A proline sat in the middle of this site, at the end of a loop joining an acid-rich helix to a strand. It belonged to our target, a peptidase A2 domain-containing protein from Myxococcota.

Here was the target sequence: METSAGRDVLHRARRHTVADCRHAGLRARVRRRFSHAFEPPAPVVPVRLGAPGGHESAALDGKIDTGADLCGIPERLVIELDLPPIRNVRAVGFAGSARDVVVYRVDVEIDGLVFPRVEALAVDRTYALLGRNLLRVLVVRLDGPREWLDLRRPRIKT

And here was the starting design, an 87-residue minibinder: MDEEFKKIQANDEDADKLSDLAQSYLLRWLFAKVKGEENSKEAISNLFKYDAILQIFREFGTDEQIKEFKEKSRKHYRELMEIKKKQ

The two are predicted to dock like this:
Amino acid sequence: METSAGRDVLHRARRHTVADCRHAGLRARVRRRFSHAFEPPAPVVPVRLGAPGGHESAALDGKIDTGADLCGIPERLVIELDLPPIRNVRAVGFAGSARDVVVYRVDVEIDGLVFPRVEALAVDRTYALLGRNLLRVLVVRLDGPREWLDLRRPRIKT
Amino acid sequence: MDEEFKKIQANDEDADKLSDLAQSYLLRWLFAKVKGEENSKEAISNLFKYDAILQIFREFGTDEQIKEFKEKSRKHYRELMEIKKKQ
């Protein structure tokens, strides 16, 4: 049994949980190793997805994707969670001329912090893509050699 | 308008008819998706029509009516996606 490592994790989790009511939301930080469920290992955080105003949610992996303009949601969850389509946008430069693509609205929860009314596309993946429309309100650090990711909210100077 | 929607809740036969209409819109979108045409103007229109009726059920349906509606939607989705996988 790795008692010291377990003790450290429990100590941090307990402090984080107890301190995380309202003030930890301002200082909430997700620190995780890259997920080895991906090859190569990927910066992944657990997320929960739900329709705005809905009662149902789904837990899944959310992969950090700085190359995506909008978040991506597994298409099956669009139906399962009743995610509302809000508009179509015209994509240009793909095979042929422009085509319409539907944008959906979804609430995204990361570490107990809810990001409401995030815009997302349906994707053919089992995990969510966390795109720049969400990442733009976070500080993201990726340490490749140590395989660590660090997500936090920026401090708001008043 | 709210009282008109409340009348929908009061009758299982009318709720079934409204559910069938919504499911027909969903199926049209799903059939388009099987053909790779889910982003056509017509397919997108059907998706929005389906969603509008779904929101009526979420606002005014009984828990049982909503559960049955969603189960039908999920069943249709699974069945059509199996057809797409075989293509």
């Amino acid at each position: 049994m790795e008692t010291s490592a377990g003790r450290d994790v429990l100590h941090r989790a307990r402090r984080h949980t107890v301190a995380d009511c309202r003030h930890a939301g301002l200082r909430a930080r997700v620190r995780r190793r890259f997920s080895h469920a991906f090859e190569p290992p990927a910066p992944v955080v657990p997320v929960r997805l739900g329709a705005p105003g809905g009662h149902e949610s789904a837990a899944l992996d959310g992969k950090i994707d700085t190359g995506a303009d909008l978040c991506g949601i597994p298409e099956r969850l669009v139906i399962e969670l009743d995610l509302p389509p809000i508009r179509n946008v015209r994509a240009v430069g793909f095979a042929g001329s422009a085509r319409d693509v539907v944008v959906y609205r979804v609430d995204v929860e990361i570490d107990g912090l809810v990001f409401p009314r995030v815009e997302a596309l349906a994707v053919d993946r089992t995990y969510a893509l966390l795109g720049r429309n969400l990442l733009r309100v976070l500080v993201v650090r990726l340490d490749g050699p140590r395989e660590w990711l660090d997500l936090r909210r920026p401090r708001i100077k008043t | 308008m709210d009282e008109e929607f409340k009348k929908i809740q009061a009758n299982d036969e009318d709720a079934d008819k409204l559910s069938d209409l919504a499911q027909s819109y969903l199926l049209r979108w799903l059939f388009a998706k099987v053909k790779g045409e889910e982003n056509s103007k017509e397919a997108i229109s059907n998706l929005f029509k389906y969603d509008a009726i779904l929101q009526i059920f979420r606002e005014f349906g009984t828990d049982e009516q909503i559960k049955e509606f969603k189960e039908k939607s999920r069943k249709h989705y699974r069945e059509l996606m199996e057809i797409k996988k075989k293509q």

Every structure and binding outcome here was a computer model's prediction, and none was measured.

That proline was the target's P85. The binder's second helix lay across it, setting I44, L47, F48 and D51 against the loop and neighbouring strands. The first and third helices reached the target's helix, and the binder's K33, K70 and R74 formed salt bridges with target E75, D82 and E56, respectively. Each trial edited the best design so far, the template.

## Trial 1: L26I and L47D

Binder L26 only grazed the target's I79, while L47 rested against target P85, V102 and Y104. Together, L26I and L47D gave a large predicted loss. The model found no reliable placement for the binder. Putting a charge on a hydrophobic patch was the likelier cause, though this pair could not separate the edits.

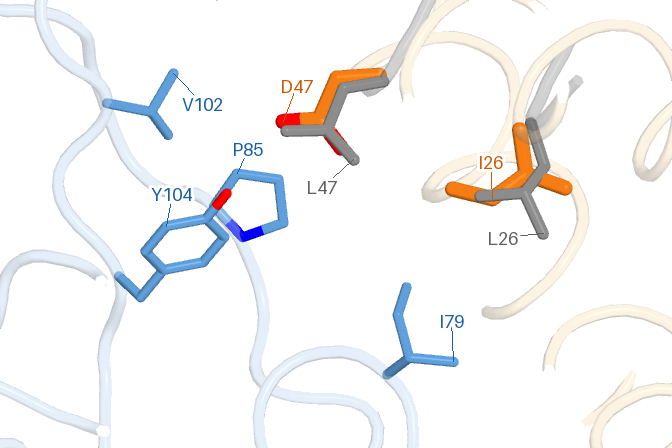
L26I and L47D are laid onto the template's pose, with old side chains in gray, new ones in orange, and target I79, P85, V102 and Y104 in blue. Here and below, any dashes link polar atoms that lie close in one sampled model; the discussion ignores those that don't recur across predictions.

## Trial 2: L47I and L54F

L47I rearranged the leucine facing target P85, V102 and Y104, and L54F enlarged the one touching target D82. Computed binding went down, and the docking became uncertain. Both side chains remained hydrophobic, so shape probably mattered at one position or both.

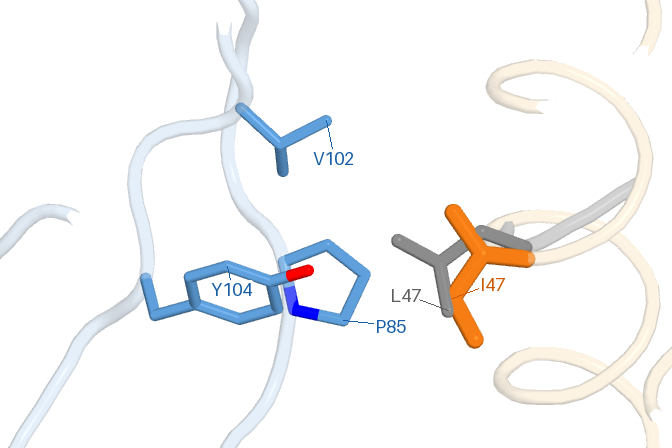
L47I is shown with target P85, V102 and Y104.

## Trial 3: R74Y

On the binder's third helix, R74 paired with target E56 and hydrogen-bonded to the backbone of E80. With R74Y, predicted affinity was far lower. No dependable complex emerged. Tyrosine could still donate a hydrogen bond, but it lacked the positive charge this acidic corner seemed to favor.

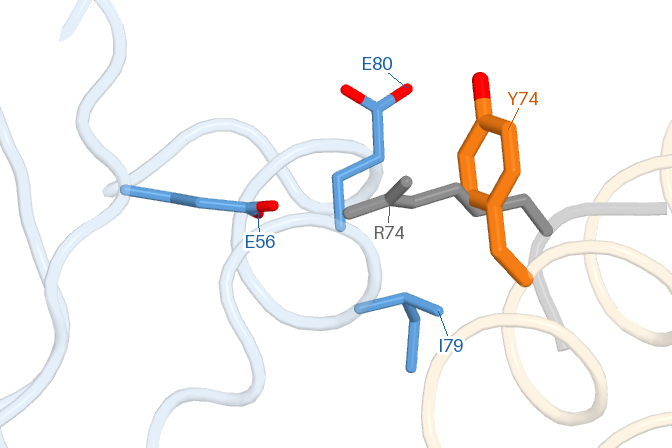
R74Y appears beside target E56, I79 and E80.

## Trial 4: L47D

Now L47D came alone, replacing the leucine that covered target P85, V102 and Y104. It was predicted to be very harmful, and the binder had no settled position. This edit was therefore enough for a loss like that in trial 1, presumably because burying a carboxylate stripped away its water without offering a compensating charge.

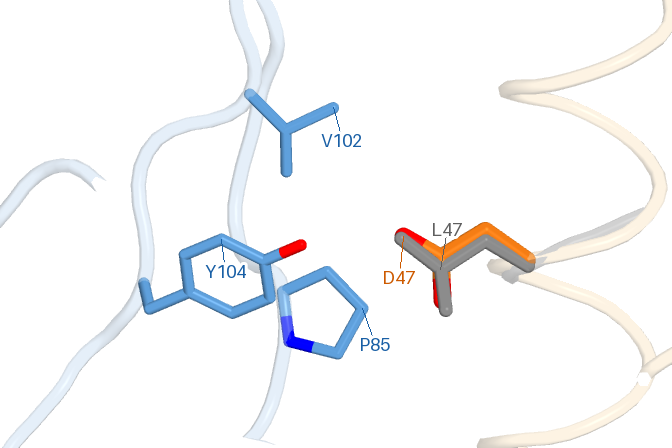
L47D is overlaid on the template's pose near target P85, V102 and Y104.

## Trial 5: R74G and Y77D

R74G removed the side chain reaching target E56 and E80, while Y77D replaced a ring lying against target R76 and I79. Computed binding fell steeply, leaving no trustworthy contacts to inspect. Glycine may have loosened the binder's helix, and aspartate may have been repelled by nearby target acids; either could have compounded the loss of the original side chains.

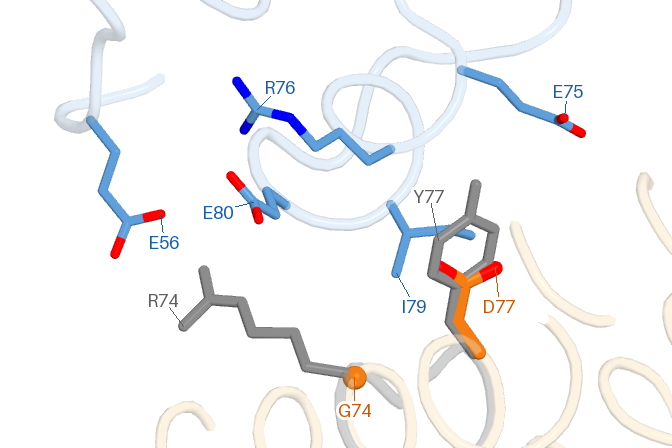
R74G and Y77D are superimposed on the template's pose with target E56, E75, R76, I79 and E80.

## Trial 6: Y77L

What about leucine in place of the tyrosine against target R76 and I79? The Y77L variant was expected to be a much weaker binder, and the model could not place it with confidence. Hydrophobicity alone apparently did not replace the ring's reach, flat face or hydroxyl.

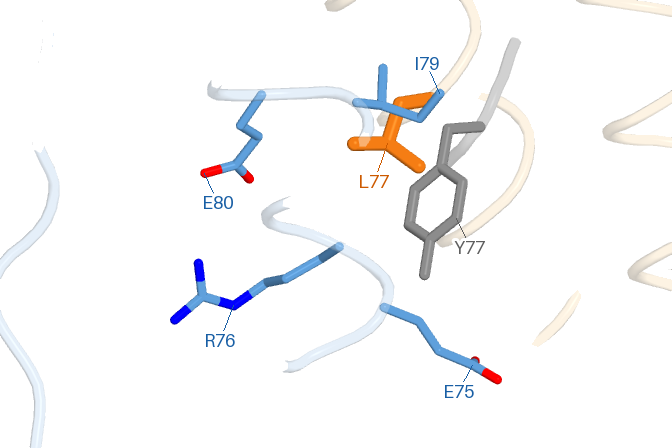
Y77L is drawn among target E75, R76, I79 and E80.

## Trial 7: K33R

On the binder's first helix, K33 leaned on target E75 and formed a salt bridge with it. K33R was predicted to be harmless, with no real gain, so the template kept lysine. Arginine preserved both the packing and the bridge, suggesting that the two residues did the same job here.

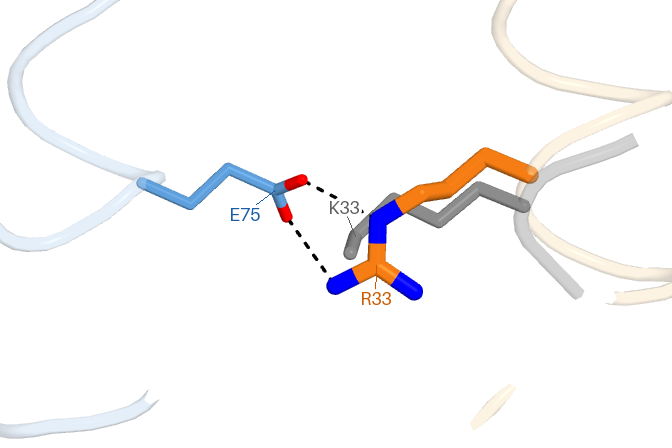
K33R is shown next to target E75.

## Trial 8: I44R and R58Q

Binder I44 nestled against target N88, D100 and V102, while R58 only skimmed target D82 and the stretch from A51 to G54. Combining I44R with R58Q lowered predicted affinity. The resulting arrangement was unclear. Arginine might have paired with target D100, but any such benefit seemed outweighed by poorer packing or by the loss of binder R58.

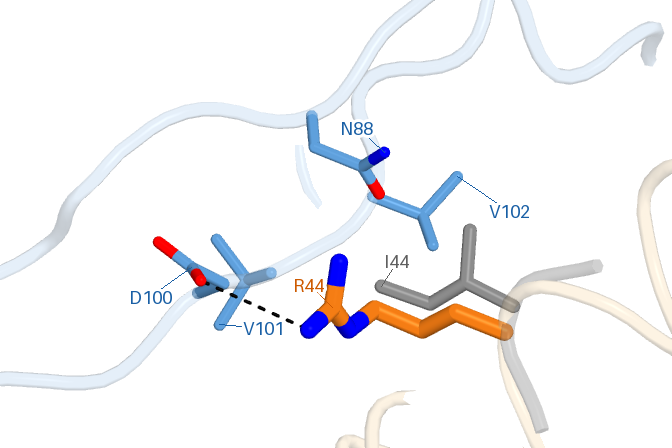
I44R appears with target N88, D100, V101 and V102.

## Trial 9: R74H

R74H put histidine where arginine had linked target E56 to the backbone of E80. The predicted loss was large, and no convincing binding mode remained. Shorter and mostly neutral, histidine probably shared tyrosine's inability to maintain that salt bridge.

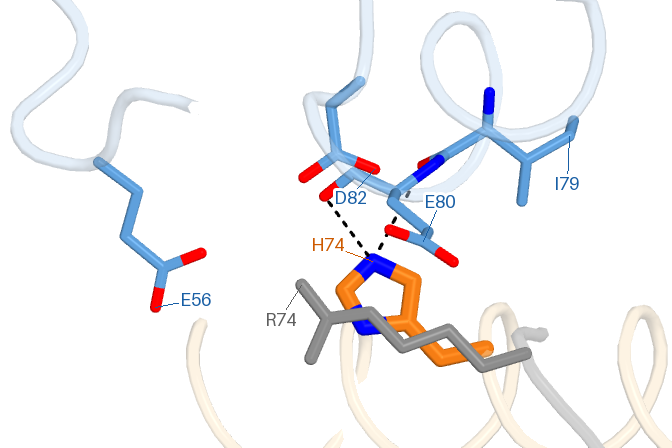
R74H is drawn with target E56, I79, E80 and D82.

## Trial 10: I44L

I44L moved a methyl branch in the side chain touching target N88, D100 and V102. Computed binding dropped sharply. The model gave no firm orientation, so contacts could not explain why so small a change cost so much. Sensitivity to shape was one possibility.

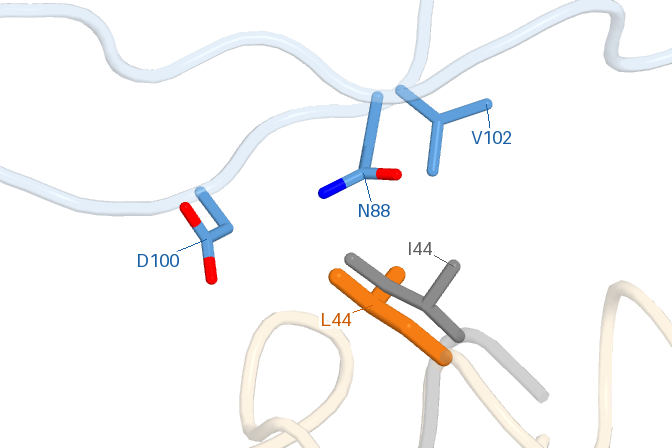
I44L is shown beside target N88, D100 and V102.

## Trial 11: N39R

N39, in the loop before the binder's second helix, touched target D100. N39R made predicted affinity much lower. Although a salt bridge looked plausible on paper, the modelled complex was too uncertain to show one. Perhaps arginine was too bulky, or the loop relied on asparagine's backbone preferences.

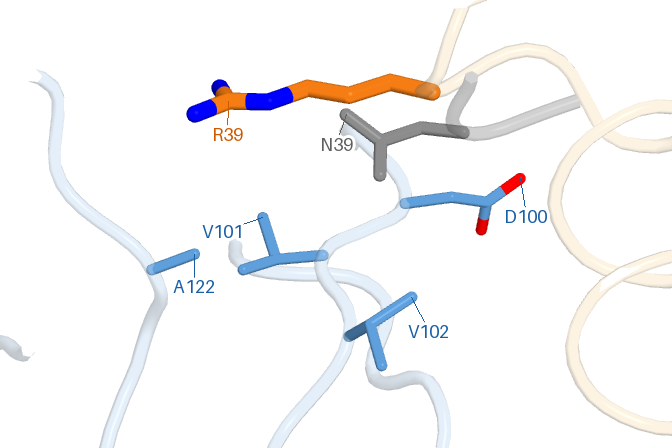
N39R appears near target D100, V101, V102 and A122.

## Trial 12: L47Q

L47Q swapped the leucine on target P85, V102 and Y104 for a neutral, polar side chain. The result was a heavy predicted loss, with the binder's position unresolved. Alongside L47D, this suggested that the patch disfavored polarity even without a charge.

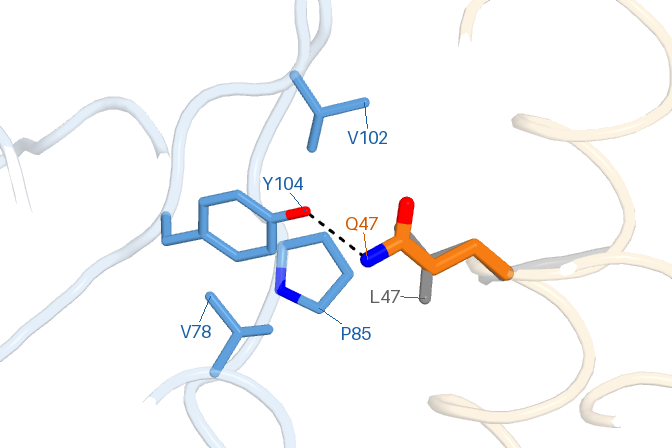
L47Q is drawn with target V78, P85, V102 and Y104.

## Trial 13: A22G

A22G removed a methyl group from the binder's first helix, at a position with no lasting target contact. Computed binding went up, and this design became the template. Glycine made no lasting contact either, so the interface offered no explanation for the gain.

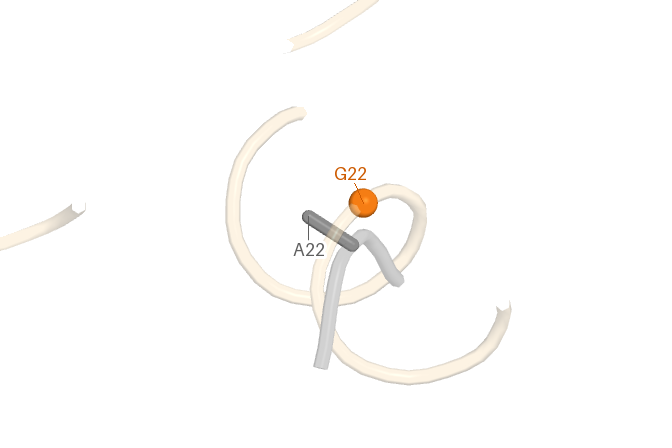
A22G is shown with no target residue close enough to draw.

## Trial 14: K72Q

K72Q neutralized a lysine on the binder's third helix that had no regular partner on the target. Predicted affinity was essentially unchanged, and the edit was not kept. Glutamine also stayed out of the interface, probably explaining why the swap mattered so little.

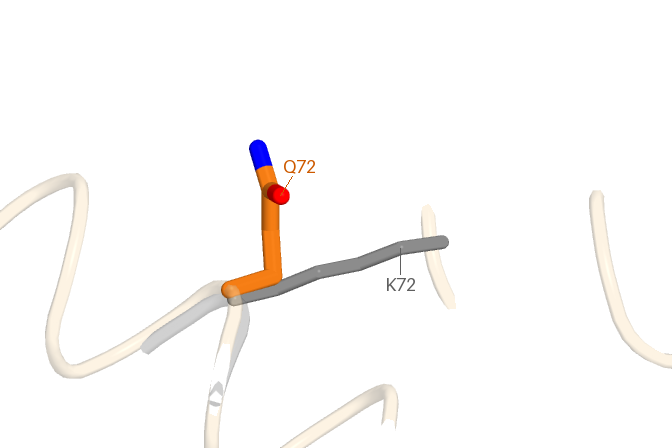
K72Q appears without any target residue in drawing range.

## Trial 15: K33L and I44Y

K33L replaced the lysine paired with target E75, and I44Y put a ring where isoleucine met target N88, D100 and V102. This brought a large predicted gain, and both edits entered the template.

Binder L33 still lay against E75, without the salt bridge. Y44 contacted target R87, N88 and V102 and hydrogen-bonded to the backbone of R87. Nearby, binder N39 gained a backbone hydrogen bond to target N88, a hydrogen bond to the backbone of V102, and packing against V101. In exchange, binder L47 let go of target V102, and F48 of target P85 and I86. Tyrosine may have reseated the binder along the strands, but neither edit was tested alone, so the credit belonged to the pair.

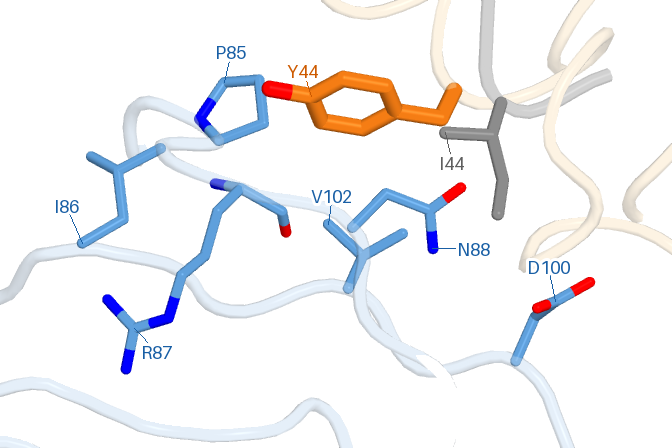
I44Y is shown among target P85, I86, R87, N88, D100 and V102.

## Trial 16: Y50F

Y50F took the hydroxyl off a tyrosine on the binder's second helix that merely brushed target I79 and D82. The variant was expected to be a far weaker binder, and its docking was unreliable. Such light contacts did not account for this; the hydroxyl may have supported the binder's own structure.

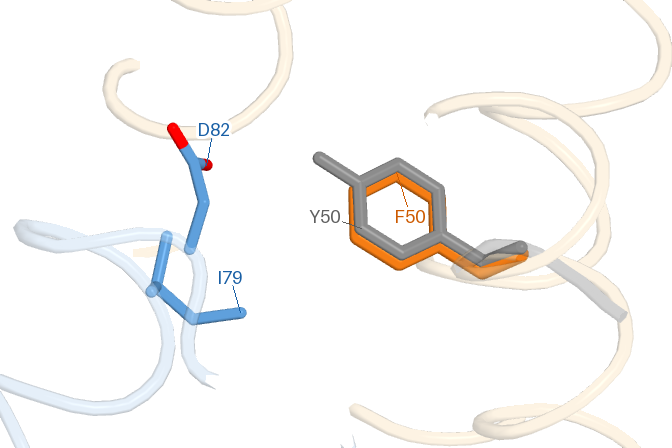
Y50F is drawn near target I79 and D82.

## Trial 17: D51F

In the template, binder D51 sat against the target's P84 and P85. D51F was predicted to be helpful and was carried forward. Phenylalanine kept those prolines and also reached target V78, D82 and L83. Elsewhere, binder R58 gained a salt bridge with target D82, and Y77 gained packing and a hydrogen bond with target E75. The ring likely covered this largely nonpolar surface better, while removing a negative charge near D82.

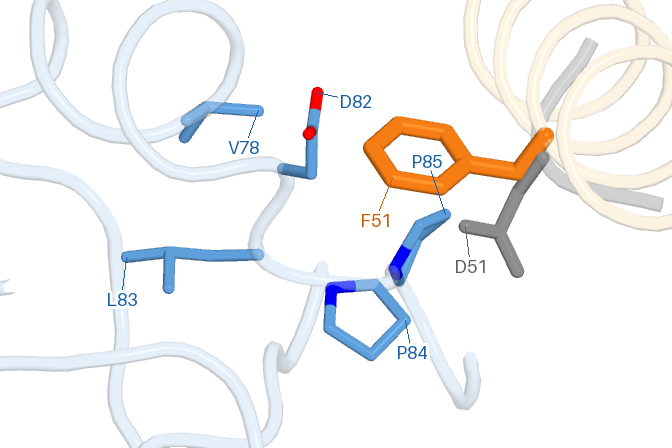
D51F appears with target V78, D82, L83, P84 and P85.

## Trial 18: F51V and R74A

F51V shrank the side chain covering target V78 and the loop from D82 to P85, while R74A cut back the one holding target E56 and E80. Computed binding went down a long way, with no credible complex, and the template stood. Earlier losses at binder position 74 made R74A a suspect, though reduced packing by valine could have contributed.

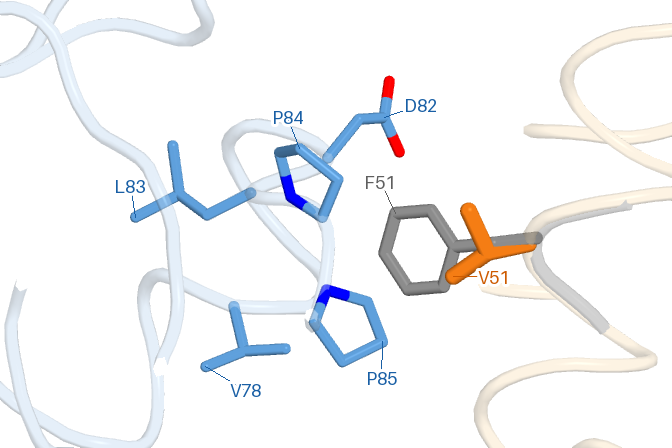
F51V is laid onto the template's pose beside target V78, D82, L83, P84 and P85.

## What this target wanted

The best design came from trial 17, carried A22G, K33L, I44Y and D51F, and was expected to be a much stronger binder than the start.

Its sequence was: MDEEFKKIQANDEDADKLSDLGQSYLLRWLFALVKGEENSKEAYSNLFKYFAILQIFREFGTDEQIKEFKEKSRKHYRELMEIKKKQ

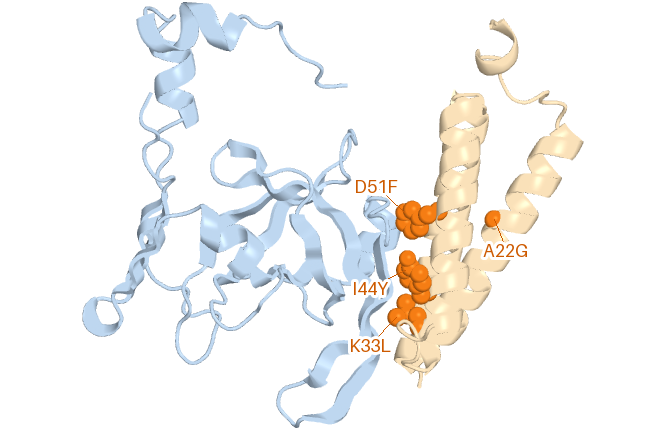
The whole final complex shows the target in pale blue and the binder in pale orange, with side chains that differ from the start as orange spheres.

The predictions favored a hydrophobic, aromatic face on the binder's second helix: leucine at 47 against target P85 and Y104, phenylalanine at 51 over the proline loop, and tyrosine at 44 along the strands, the last tested only together with leucine at 33. They also favored glycine at 22, for reasons the contacts left open.

Around that face, the model preferred arginine at binder position 74, reaching target E56 and the E80 backbone, tyrosine at 77 against the target's helix, and asparagine at 39 beside the strands. In the final complex, binder K41 also paired with target D100, and R58 and K70 with target D82, although no trial isolated those bridges.

The predictions argued against polar residues at binder position 47, leucine at 44 or 77, arginine at 39, and giving up either R74 or the hydroxyl of Y50. Overall, they favored closely fitted nonpolar side chains over the target's prolines, bordered by positive charges that could reach its acids.